The target is an (S)-ureidoglycine aminohydrolase cupin domain-containing protein from Micrococcales, possibly just one domain of it.

Target sequence: MSAGGESAADEAAAVTGAGGVTGMQPGSVVHARGASLSHEPVEGWQKVSGEPTTAAHELGAFAGTEFGLWEMSAGSMLDVEADEVFLVIGGTATVEFLEPELPSIDLEPGSIVRLGEGMRTRWTVTGAPLRKLYVVEGGE

Starting nanobody, numbered sequentially along the chain: QVQLVESGGGLVQAGGSLRLSCAASGSYVRYNIMGWYRQAPGKQRELVAAIFGGDITYYADSVKGRFTLSRDNAKNTVYLQMNSLKPEDTAVYYCNVYRLQRYWGQGTQVTVSS

Co-folded model of the target and the binder:
Amino acid sequence: MSAGGESAADEAAAVTGAGGVTGMQPGSVVHARGASLSHEPVEGWQKVSGEPTTAAHELGAFAGTEFGLWEMSAGSMLDVEADEVFLVIGGTATVEFLEPELPSIDLEPGSIVRLGEGMRTRWTVTGAPLRKLYVVEGGE
Amino acid sequence: QVQLVESGGGLVQAGGSLRLSCAASGSYVRYNIMGWYRQAPGKQRELVAAIFGGDITYYADSVKGRFTLSRDNAKNTVYLQMNSLKPEDTAVYYCNVYRLQRYWGQGTQVTVSS
């Protein structure tokens, strides 16, 4: 038995996973609002205004799905969507649907949204950062 | 963890052909965008070709008609057939896949001699 597992490293290990098994196991918890995410600038074809960045981190898989956290900083970007359901944890934004054309939606914490594979969208984050829990089709 | 395994680079004479492949493994059944970027010495990385959902493709003007992108969804693999290669095509070619975030291969060198 080791003395490990009582310090600040515990939460980081739970988020990243290690060894041959990745992701959350039954009984585990991640506190989504406080989790640290690594951002990267959006690609040139995505940038509409500002200097938006995004982050995504897989938390786990179950029942043929993958779930995790995604986040976008202030700014506006184009995106191509996965078949997905998401719940907004924090922030505010507007999503415009460019193809197919649908009425735009405004997001706030608690918003639940259904996206279709291949939808082309424009995201504008006004209350940064916008953070969401996503669920998508996973591997296998 | 998403892993990208690239192959098919190498040295070829101008006018020749190469076929790059990139197999994606890890968390996702499929990716919304799969494709290739390249970076020549002293230049910025540029998008060469990409395939989007609905099988919509993009090609940079410099490669249209010479390069063909295809994918095998069962293997989660994207291929870049490069024909009529020119010395200007010399670069490191990076596989790129996207679903929620970007994942990059380590790159494969393509060198086109005159």
């Amino acid at each position: 038995m080791s003395a490990g597992g009582e310090s600040a490293a515990d939460e980081a290990a739970a988020v990243t996973g290690a060894g041959g098994v990745t992701g959350m196991q039954p009984g585990s918890v991640v506190h989504a609002r406080g989790a640290s995410l690594s951002h990267e600038p959006v690609e040139g074809w995505q940038k509409v205004s500002g200097e938006p960045t995004t982050a995504a981190h897989e938390l786990g898989a179950f029942a043929g799905t993958e779930f995790g956290l995604w986040e976008m900083s202030a700014g506006s970007m184009l995106d191509v969507e996965a078949d997905e359901v998401f719940l907004v944890i924090g922030g505010t934004a507007t999503v415009e649907f460019l193809e197919p054309e649908l009425p735009s939606i405004d997001l706030e914490p608690g918003s639940i949204v259904r996206l279709g594979e291949g939808m082309r969208t424009r995201w504008t984050v006004t209350g940064a950062p916008l953070r969401k829990l996503y669920v998508v089709e996973g591997g296998e | 963890q998403v892993q990208l395994v690239e192959s098919g680079g190498g040295l070829v004479q101008a006018g020749g052909s190469l076929r790059l492949s990139c197999a994606a493994s890890g968390s996702y059944v499929r990716y919304n965008i799969m494709g290739w970027y390249r970076q020549a010495p002293g230049k910025q990385r540029e998008l060469v070709a990409a395939i989007f959902g609905g099988d919509i493709t993009y090609y940079a003007d410099s490669v249209k008609g010479r390069f063909t992108l295809s994918r095998d969804n069962a293997k989660n693999t994207v291929y870049l057939q490069m024909n009529s290669l020119k010395p200007e095509d010399t670069a490191v070619y990076y596989c790129n896949v996207y679903r929620l975030q970007r994942y990059w291969g380590q790159g494969t060198q393509v060198t086109v001699s005159s």

Every structure and outcome here is a computed prediction, with no measured affinity behind it.

## Step 1: A run of CDR3 swaps

What happens when the nanobody takes glycine in place of Arg99, phenylalanine in place of Leu100, lysine in place of Gln101 and glutamine in place of Arg102? It underperforms the start in silico, and the swaps are dropped.

No reliable complex emerges. The original arginines form salt bridges with the target's Glu117 and Glu43, which neither replacement can do, but no single swap can be blamed.

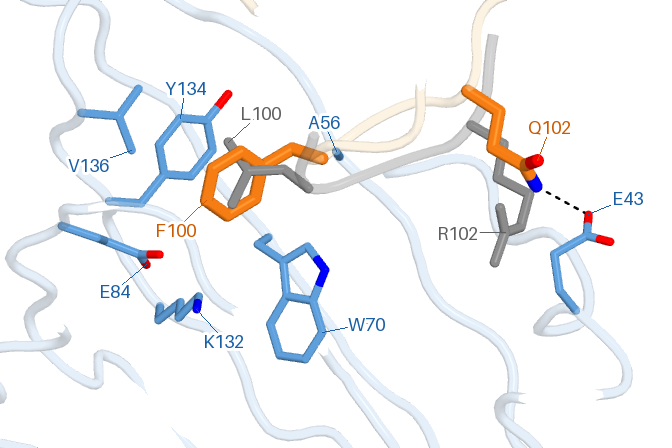
Phenylalanine at 100 and glutamine at 102 with target Glu43, Trp70 and Tyr134, showing old side chains in gray, new ones in orange and target residues in blue. Here and below, any dashes link polar atoms that lie close in one sampled model; the text counts only contacts that most of the models share.

## Step 2: Position 102

How about only asparagine in place of Arg102? This is predicted to strengthen binding greatly, and becomes the running best.

Arginine pairs with the target's Glu43 and hydrogen-bonds to its Gln46, while asparagine merely grazes Glu43. However, the nanobody's framework Arg45 now bridges to Glu43, and its Asn32 gains contacts with target Val80 and Glu117. The shorter side chain may let the whole interface settle differently.

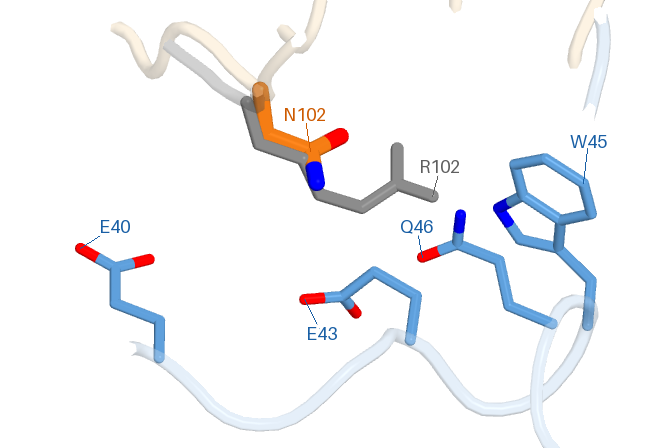
Asparagine in place of Arg102, with target Glu40, Glu43 and Gln46.

## Step 3: A pair of phenylalanines

What does phenylalanine in place of both Asn32 and Arg99 do? The variant falls far below the running best in silico.

Asn32 hydrogen-bonds to the target's Glu117 and Glu81 backbone, whereas phenylalanine finds no lasting partner. At 99, the ring still rests on target Ala82 but loses the Glu117 salt bridge. This acidic patch probably prefers hydrogen-bond donors to bare rings.

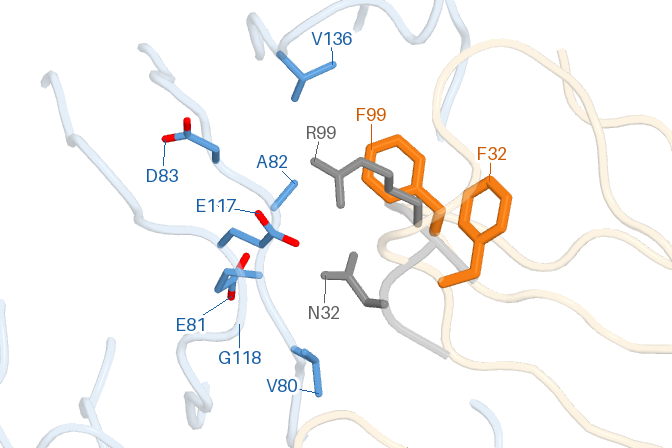
Phenylalanines at 32 and 99, with target Glu81, Ala82 and Glu117.

## Step 4: Within CDR1

And phenylalanine in place of Tyr28, with glutamine in place of Asn32? Predicted binding is about level, so the running best stays.

Either ring at 28 only brushes the target. Gln32 keeps an amide's hydrogen bond to target Glu117 and lies against residues 80 to 82. The nanobody shifts and its Arg99 loses the Glu117 salt bridge, so gains and losses may cancel.

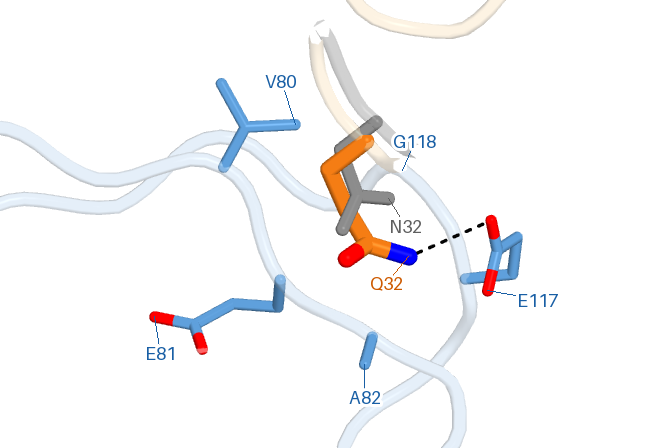
Glutamine in place of Asn32, with target Val80, Glu81, Ala82 and Glu117.

## Step 5: Moving tyrosines

What follows from aspartate in place of Tyr28, isoleucine in place of Tyr98, and tyrosine in place of both Arg99 and Gln101? The set is predicted to weaken binding sharply and is discarded.

The modelled placement is too uncertain to read. Isoleucine cannot make Tyr98's hydrogen bond to target Asp79, and adding an acid while removing an arginine plausibly suits this glutamate-rich surface poorly.

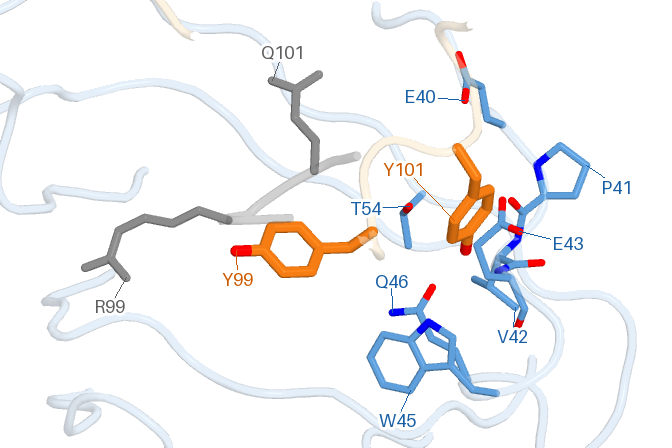
Tyrosines at 99 and 101, with the variant laid onto the earlier pose, alongside target Glu43, Trp45 and Gln46.

## Step 6: Across the loops

How does the nanobody fare with serine in place of Val29, valine in place of Gly53, histidine in place of Leu100 and arginine in place of Gln101? It outperforms the running best in silico and takes over.

Leu100 offers only nonpolar contact, with target Tyr134 and Val136. His100 packs against Trp70 and Tyr134 and hydrogen-bonds to Glu84 and, through its backbone, to Trp70. A polar ring seems well matched to this mix of aromatics and an acid.

Val53 reaches target Glu117, Arg101 keeps the contact with target Ala56, and Ser29 gives up valine's contact with Glu137. The credit belongs to the group.

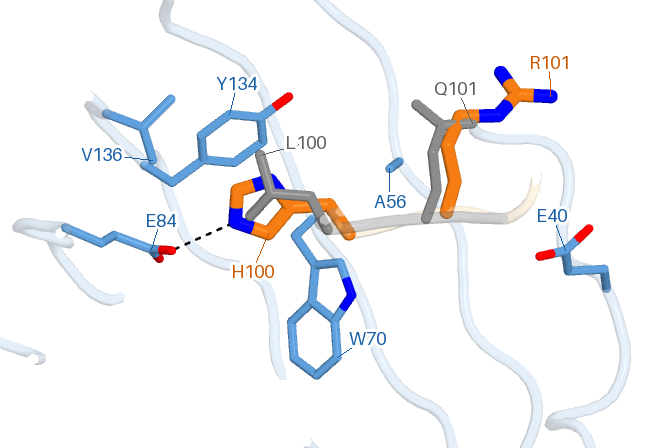
Histidine at 100 and arginine at 101, with target Ala56, Trp70, Glu84 and Tyr134.

## Step 7: CDR1 with CDR3

What about leucine in place of Tyr28, histidine in place of Arg30, glutamine in place of Tyr98 and threonine in place of Asn102? The result underperforms heavily in silico and is set aside.

The nanobody shifts, and its polar links suffer. His30 loses arginine's salt bridge to target Glu117, and Gln98 loses tyrosine's hydrogen bonds to Gln46 and Asp79. Asn102, which in the running best hydrogen-bonds to target Glu40, gives way to a threonine with no stable contact.

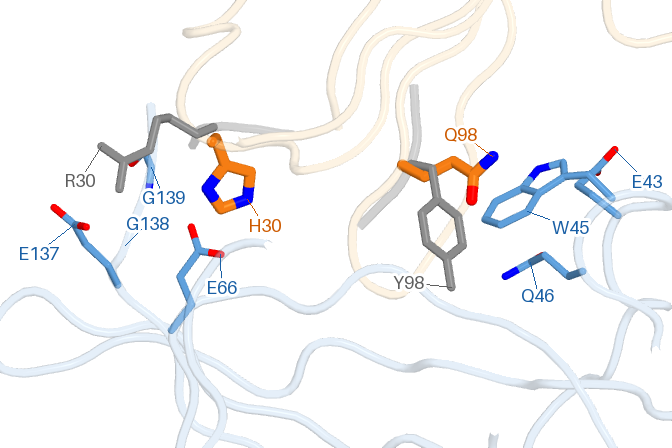
Glutamine at 98 and histidine at 30, with target Trp45, Gln46 and Gly139.

## Step 8: Position 29

Does glycine in place of Ser29 matter? Predicted binding hardly moves, and serine stays.

Both residues just skim the target's Gly138 and Gly139, so the serine side chain appears to contribute little.

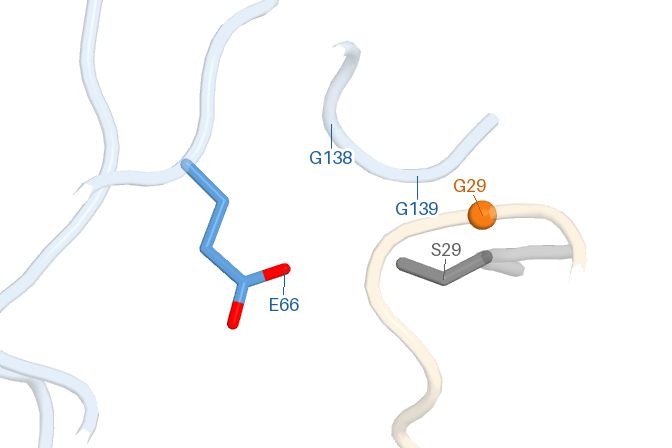
Glycine in place of Ser29, with target Gly138 and Gly139.

## Step 9: Position 52

What comes of isoleucine in place of Phe52? The two designs roughly tie in silico, and phenylalanine is kept.

Each side chain rests on the target's Val80. A nonpolar group of moderate size seems sufficient here, with or without a ring.

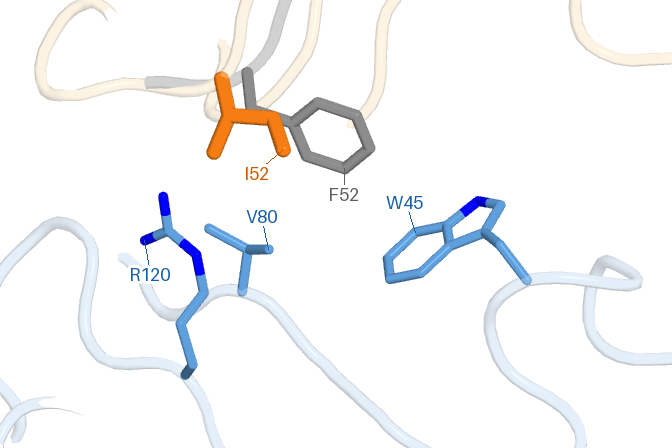
Isoleucine in place of Phe52, with target Trp45 and Val80.

## Step 10: Basic residues and a proline

What if the nanobody carries arginine in place of Tyr28, histidine in place of Phe52, lysine in place of Tyr98 and proline in place of Arg101? This is predicted to weaken binding severely, leaving the running best unchanged.

There is no trustworthy pose to inspect. Possible costs include a more polar neighbor for target Val80, the loss of Tyr98's ring against target Asp79, and a proline constraining CDR3.

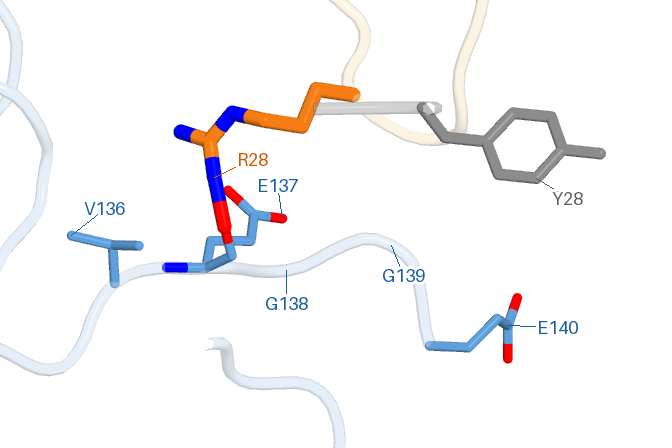
Arginine in place of Tyr28, with target residues Val136 to Glu140.

## Step 11: Position 32 and CDR3

Where do tyrosine in place of Asn32, histidine in place of Tyr98, valine in place of His100 and glutamine in place of Arg101 lead? They underperform by a wide margin in silico and are not kept.

Tyr32 touches target Ala82 and Glu117 but loses the hydrogen bond to Val80's backbone. His98 scarcely reaches target Asp79, Val100 gives up Trp70 and Glu84, and Gln101 leaves Ala56. The packing that remains probably cannot make up for the lost hydrogen bonds.

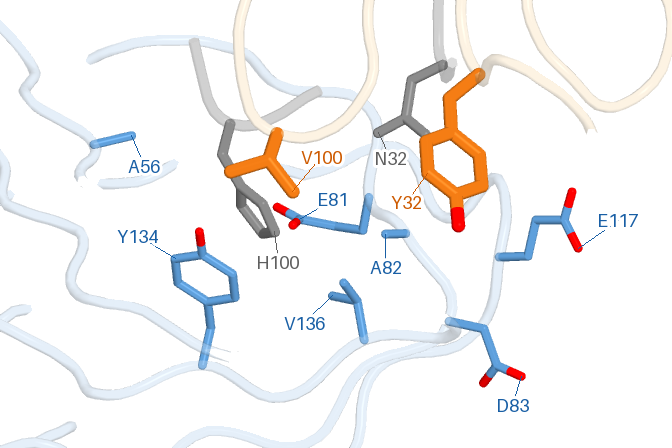
Valine at 100 and tyrosine at 32, with target Ala82, Glu117, Tyr134 and Val136.

## Step 12: Charges and rings

What is the effect of arginine in place of Asn32, glutamate in place of Ile33, and phenylalanine in place of both Tyr98 and Arg99? Predicted binding weakens drastically, and the running best stands.

The complex cannot be modelled with confidence. The phenylalanines lack the groups that can hydrogen-bond to target Gln46, Asp79 and the Glu137 backbone. Glu33, replacing a contact with target Trp45, also brings negative charge toward an acidic face.

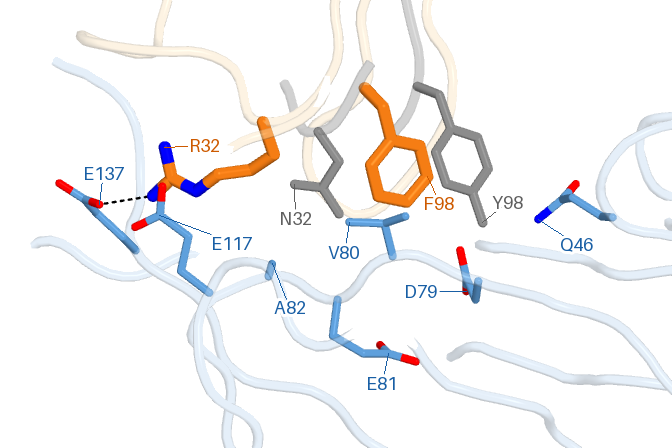
Arginine at 32 and phenylalanine at 98, with target Gln46, Asp79 and Val80.

## Step 13: Positions 32 and 33

How do threonine in place of Asn32 and lysine in place of Ile33 compare? Together they are predicted to strengthen binding, giving a new running best.

Thr32 preserves the hydrogen bond to the target's Val80 backbone and adds packing against Val80 and Ala82, as a hydroxyl paired with a methyl can. Lys33 lies against target Trp45, as isoleucine does. Its charge may suit the acidic surroundings, though no salt bridge appears and neither swap is tried alone.

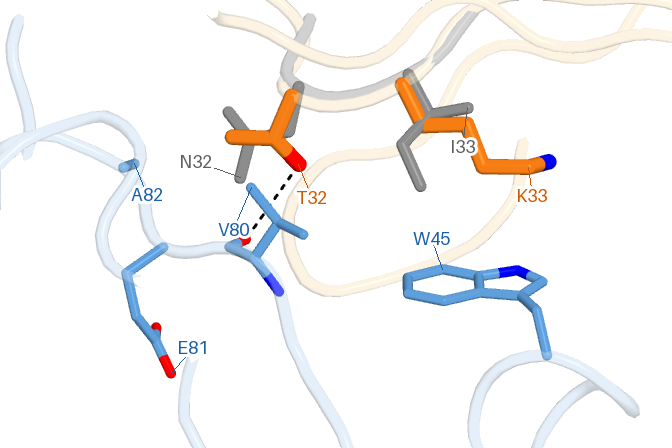
Threonine at 32 and lysine at 33, with target Trp45, Val80 and Ala82.

## Step 14: Mostly CDR2

What happens with phenylalanine in place of Tyr28, leucine in place of Gly54, serine in place of Ile56 and isoleucine in place of Tyr58? The variant outperforms the running best in silico, and all the swaps carry forward.

None of the old residues holds a stable contact. Now Leu54 packs against target Gly118, Ser56 hydrogen-bonds to target Arg120, and Ile58 brushes target Trp45. Phe28 stays disengaged, so CDR2's wider footprint is the likelier explanation.

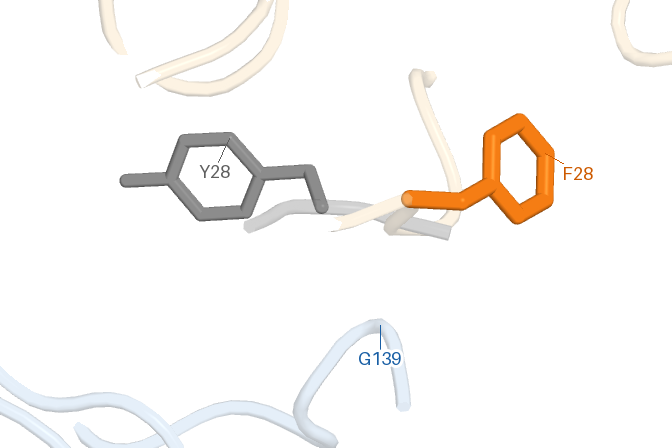
Phenylalanine in place of Tyr28 with target Gly139, the old binder laid onto the new pose.

## Step 15: Relocating arginines

What about arginine in place of both Ser27 and Phe52, glycine in place of Phe28 and tyrosine in place of Arg101? These are predicted to weaken binding greatly and are left behind.

No dependable pose results. Phe52 had been resting on target Trp45 and Val80, where a charged group may fit poorly, and Arg101 on target Ala56. Extra positive charge apparently does not suffice, even against an acidic target.

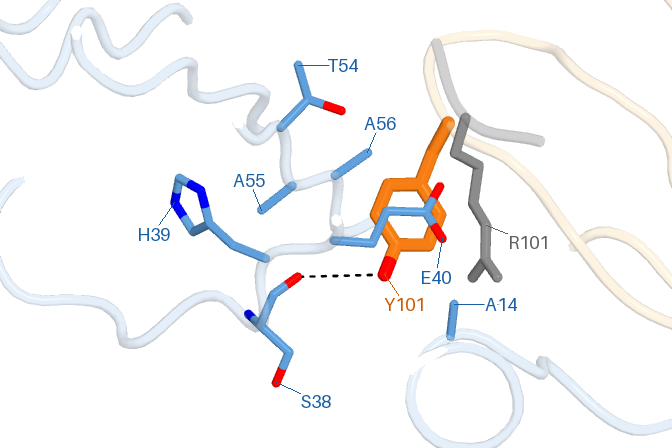
Tyrosine in place of Arg101, with target Glu40, Thr54 and Ala56.

## Step 16: CDR2 with CDR3

How does the design respond to tryptophan in place of Phe52, valine in place of Ser56, lysine in place of Arg101 and methionine in place of Asn102? It underperforms badly in silico, so the running best remains.

The binding geometry is unresolved. Valine and methionine lack the polar groups that hydrogen-bond to target Arg120 and Glu40, and tryptophan might crowd target Trp45 and Val80.

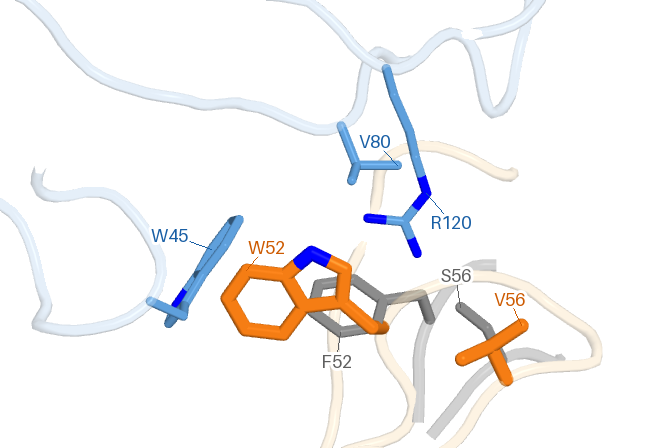
Tryptophan at 52 and valine at 56, with the variant laid onto the earlier pose, alongside target Trp45, Val80 and Arg120.

## Step 17: Similar side chains

What do threonine in place of Ser27, tyrosine in place of Phe28, isoleucine in place of Leu54 and phenylalanine in place of Tyr98 produce? Predicted binding weakens steeply, and none is retained.

Thr27 and Tyr28 gain contact with target Glu66, and Ile54 with Arg120. But Phe98 loses tyrosine's hold on target Trp45, Gln46 and Asp79. The nanobody shifts, breaking Thr32's hydrogen bond to target Val80 and Arg99's salt bridge to target Glu66. The missing hydroxyl at 98 is the leading suspect, though it is not isolated.

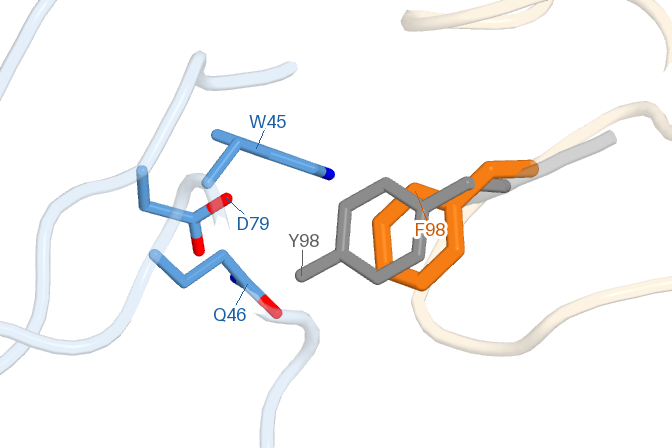
Phenylalanine in place of Tyr98, with target Trp45, Gln46 and Asp79.

## Step 18: Positions 29 and 103

Does arginine in place of Ser29, with isoleucine in place of Tyr103, change things? In silico it is roughly a draw, and the running best is kept.

Unlike the disengaged serine, Arg29 forms salt bridges with target Glu58 and Glu66, and Arg101 also reaches Glu58. Meanwhile Ile103 loses tyrosine's hydrogen bond to Glu58, and His100 loses its backbone bond to target Trp70. These changes may offset each other.

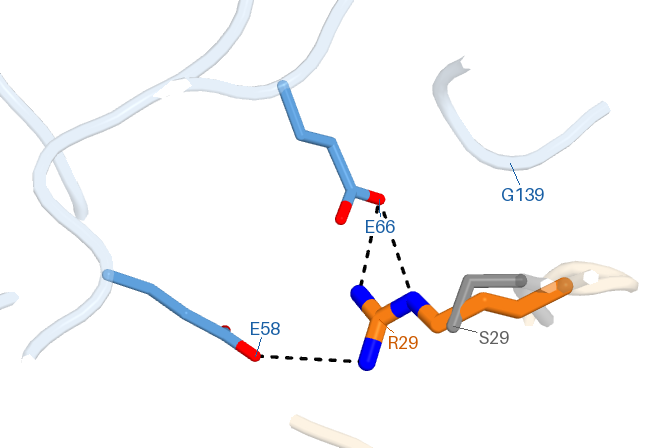
Arginine in place of Ser29, with target Glu58 and Glu66.

## What this target wants

The best design overall comes from step 14, combines the swaps of steps 2, 6, 13 and 14, and far outperforms the start in silico.

Its sequence: QVQLVESGGGLVQAGGSLRLSCAASGSFSRYTKMGWYRQAPGKQRELVAAIFVLDSTIYADSVKGRFTLSRDNAKNTVYLQMNSLKPEDTAVYYCNVYRHRNYWGQGTQVTVSS

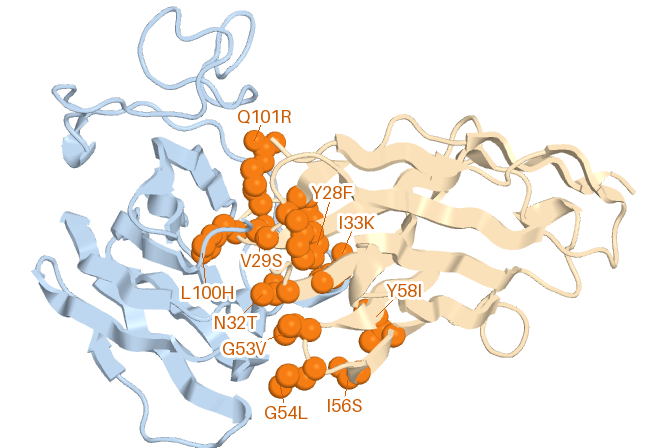
The final complex, with the target in pale blue, the nanobody in pale orange and side chains that differ from the start as orange spheres.

The predictions favor a CDR3 that combines packing with well-placed hydrogen bonds. That means tyrosine at 98 for target Gln46 and Asp79, arginine at 99 for Glu66 and the Glu137 backbone, and histidine at 100 for Trp70, Tyr134 and Glu84. Arg101 rests on target Ala56, and Tyr103 bonds to target Glu58. The short amide of Asn102, bonded to target Glu40, is the only gain traced to a single swap.

Elsewhere, they favor a compact polar residue at 32 for the target's Val80 backbone, a chain such as lysine at 33 for Trp45, and a medium-sized nonpolar residue at 52 for Val80. Aliphatic residues at 53 and 54 meet target Glu117 and Gly118, serine at 56 meets Arg120, and framework Tyr37 meets Glu43. Positions 28 and 29 look more forgiving.

The predictions argue against replacing Tyr98 or Arg99, putting bulky residues at 32, adding acids, or trading hydrogen bonds for packing alone. Every variant that does so underperforms, though always with other swaps alongside.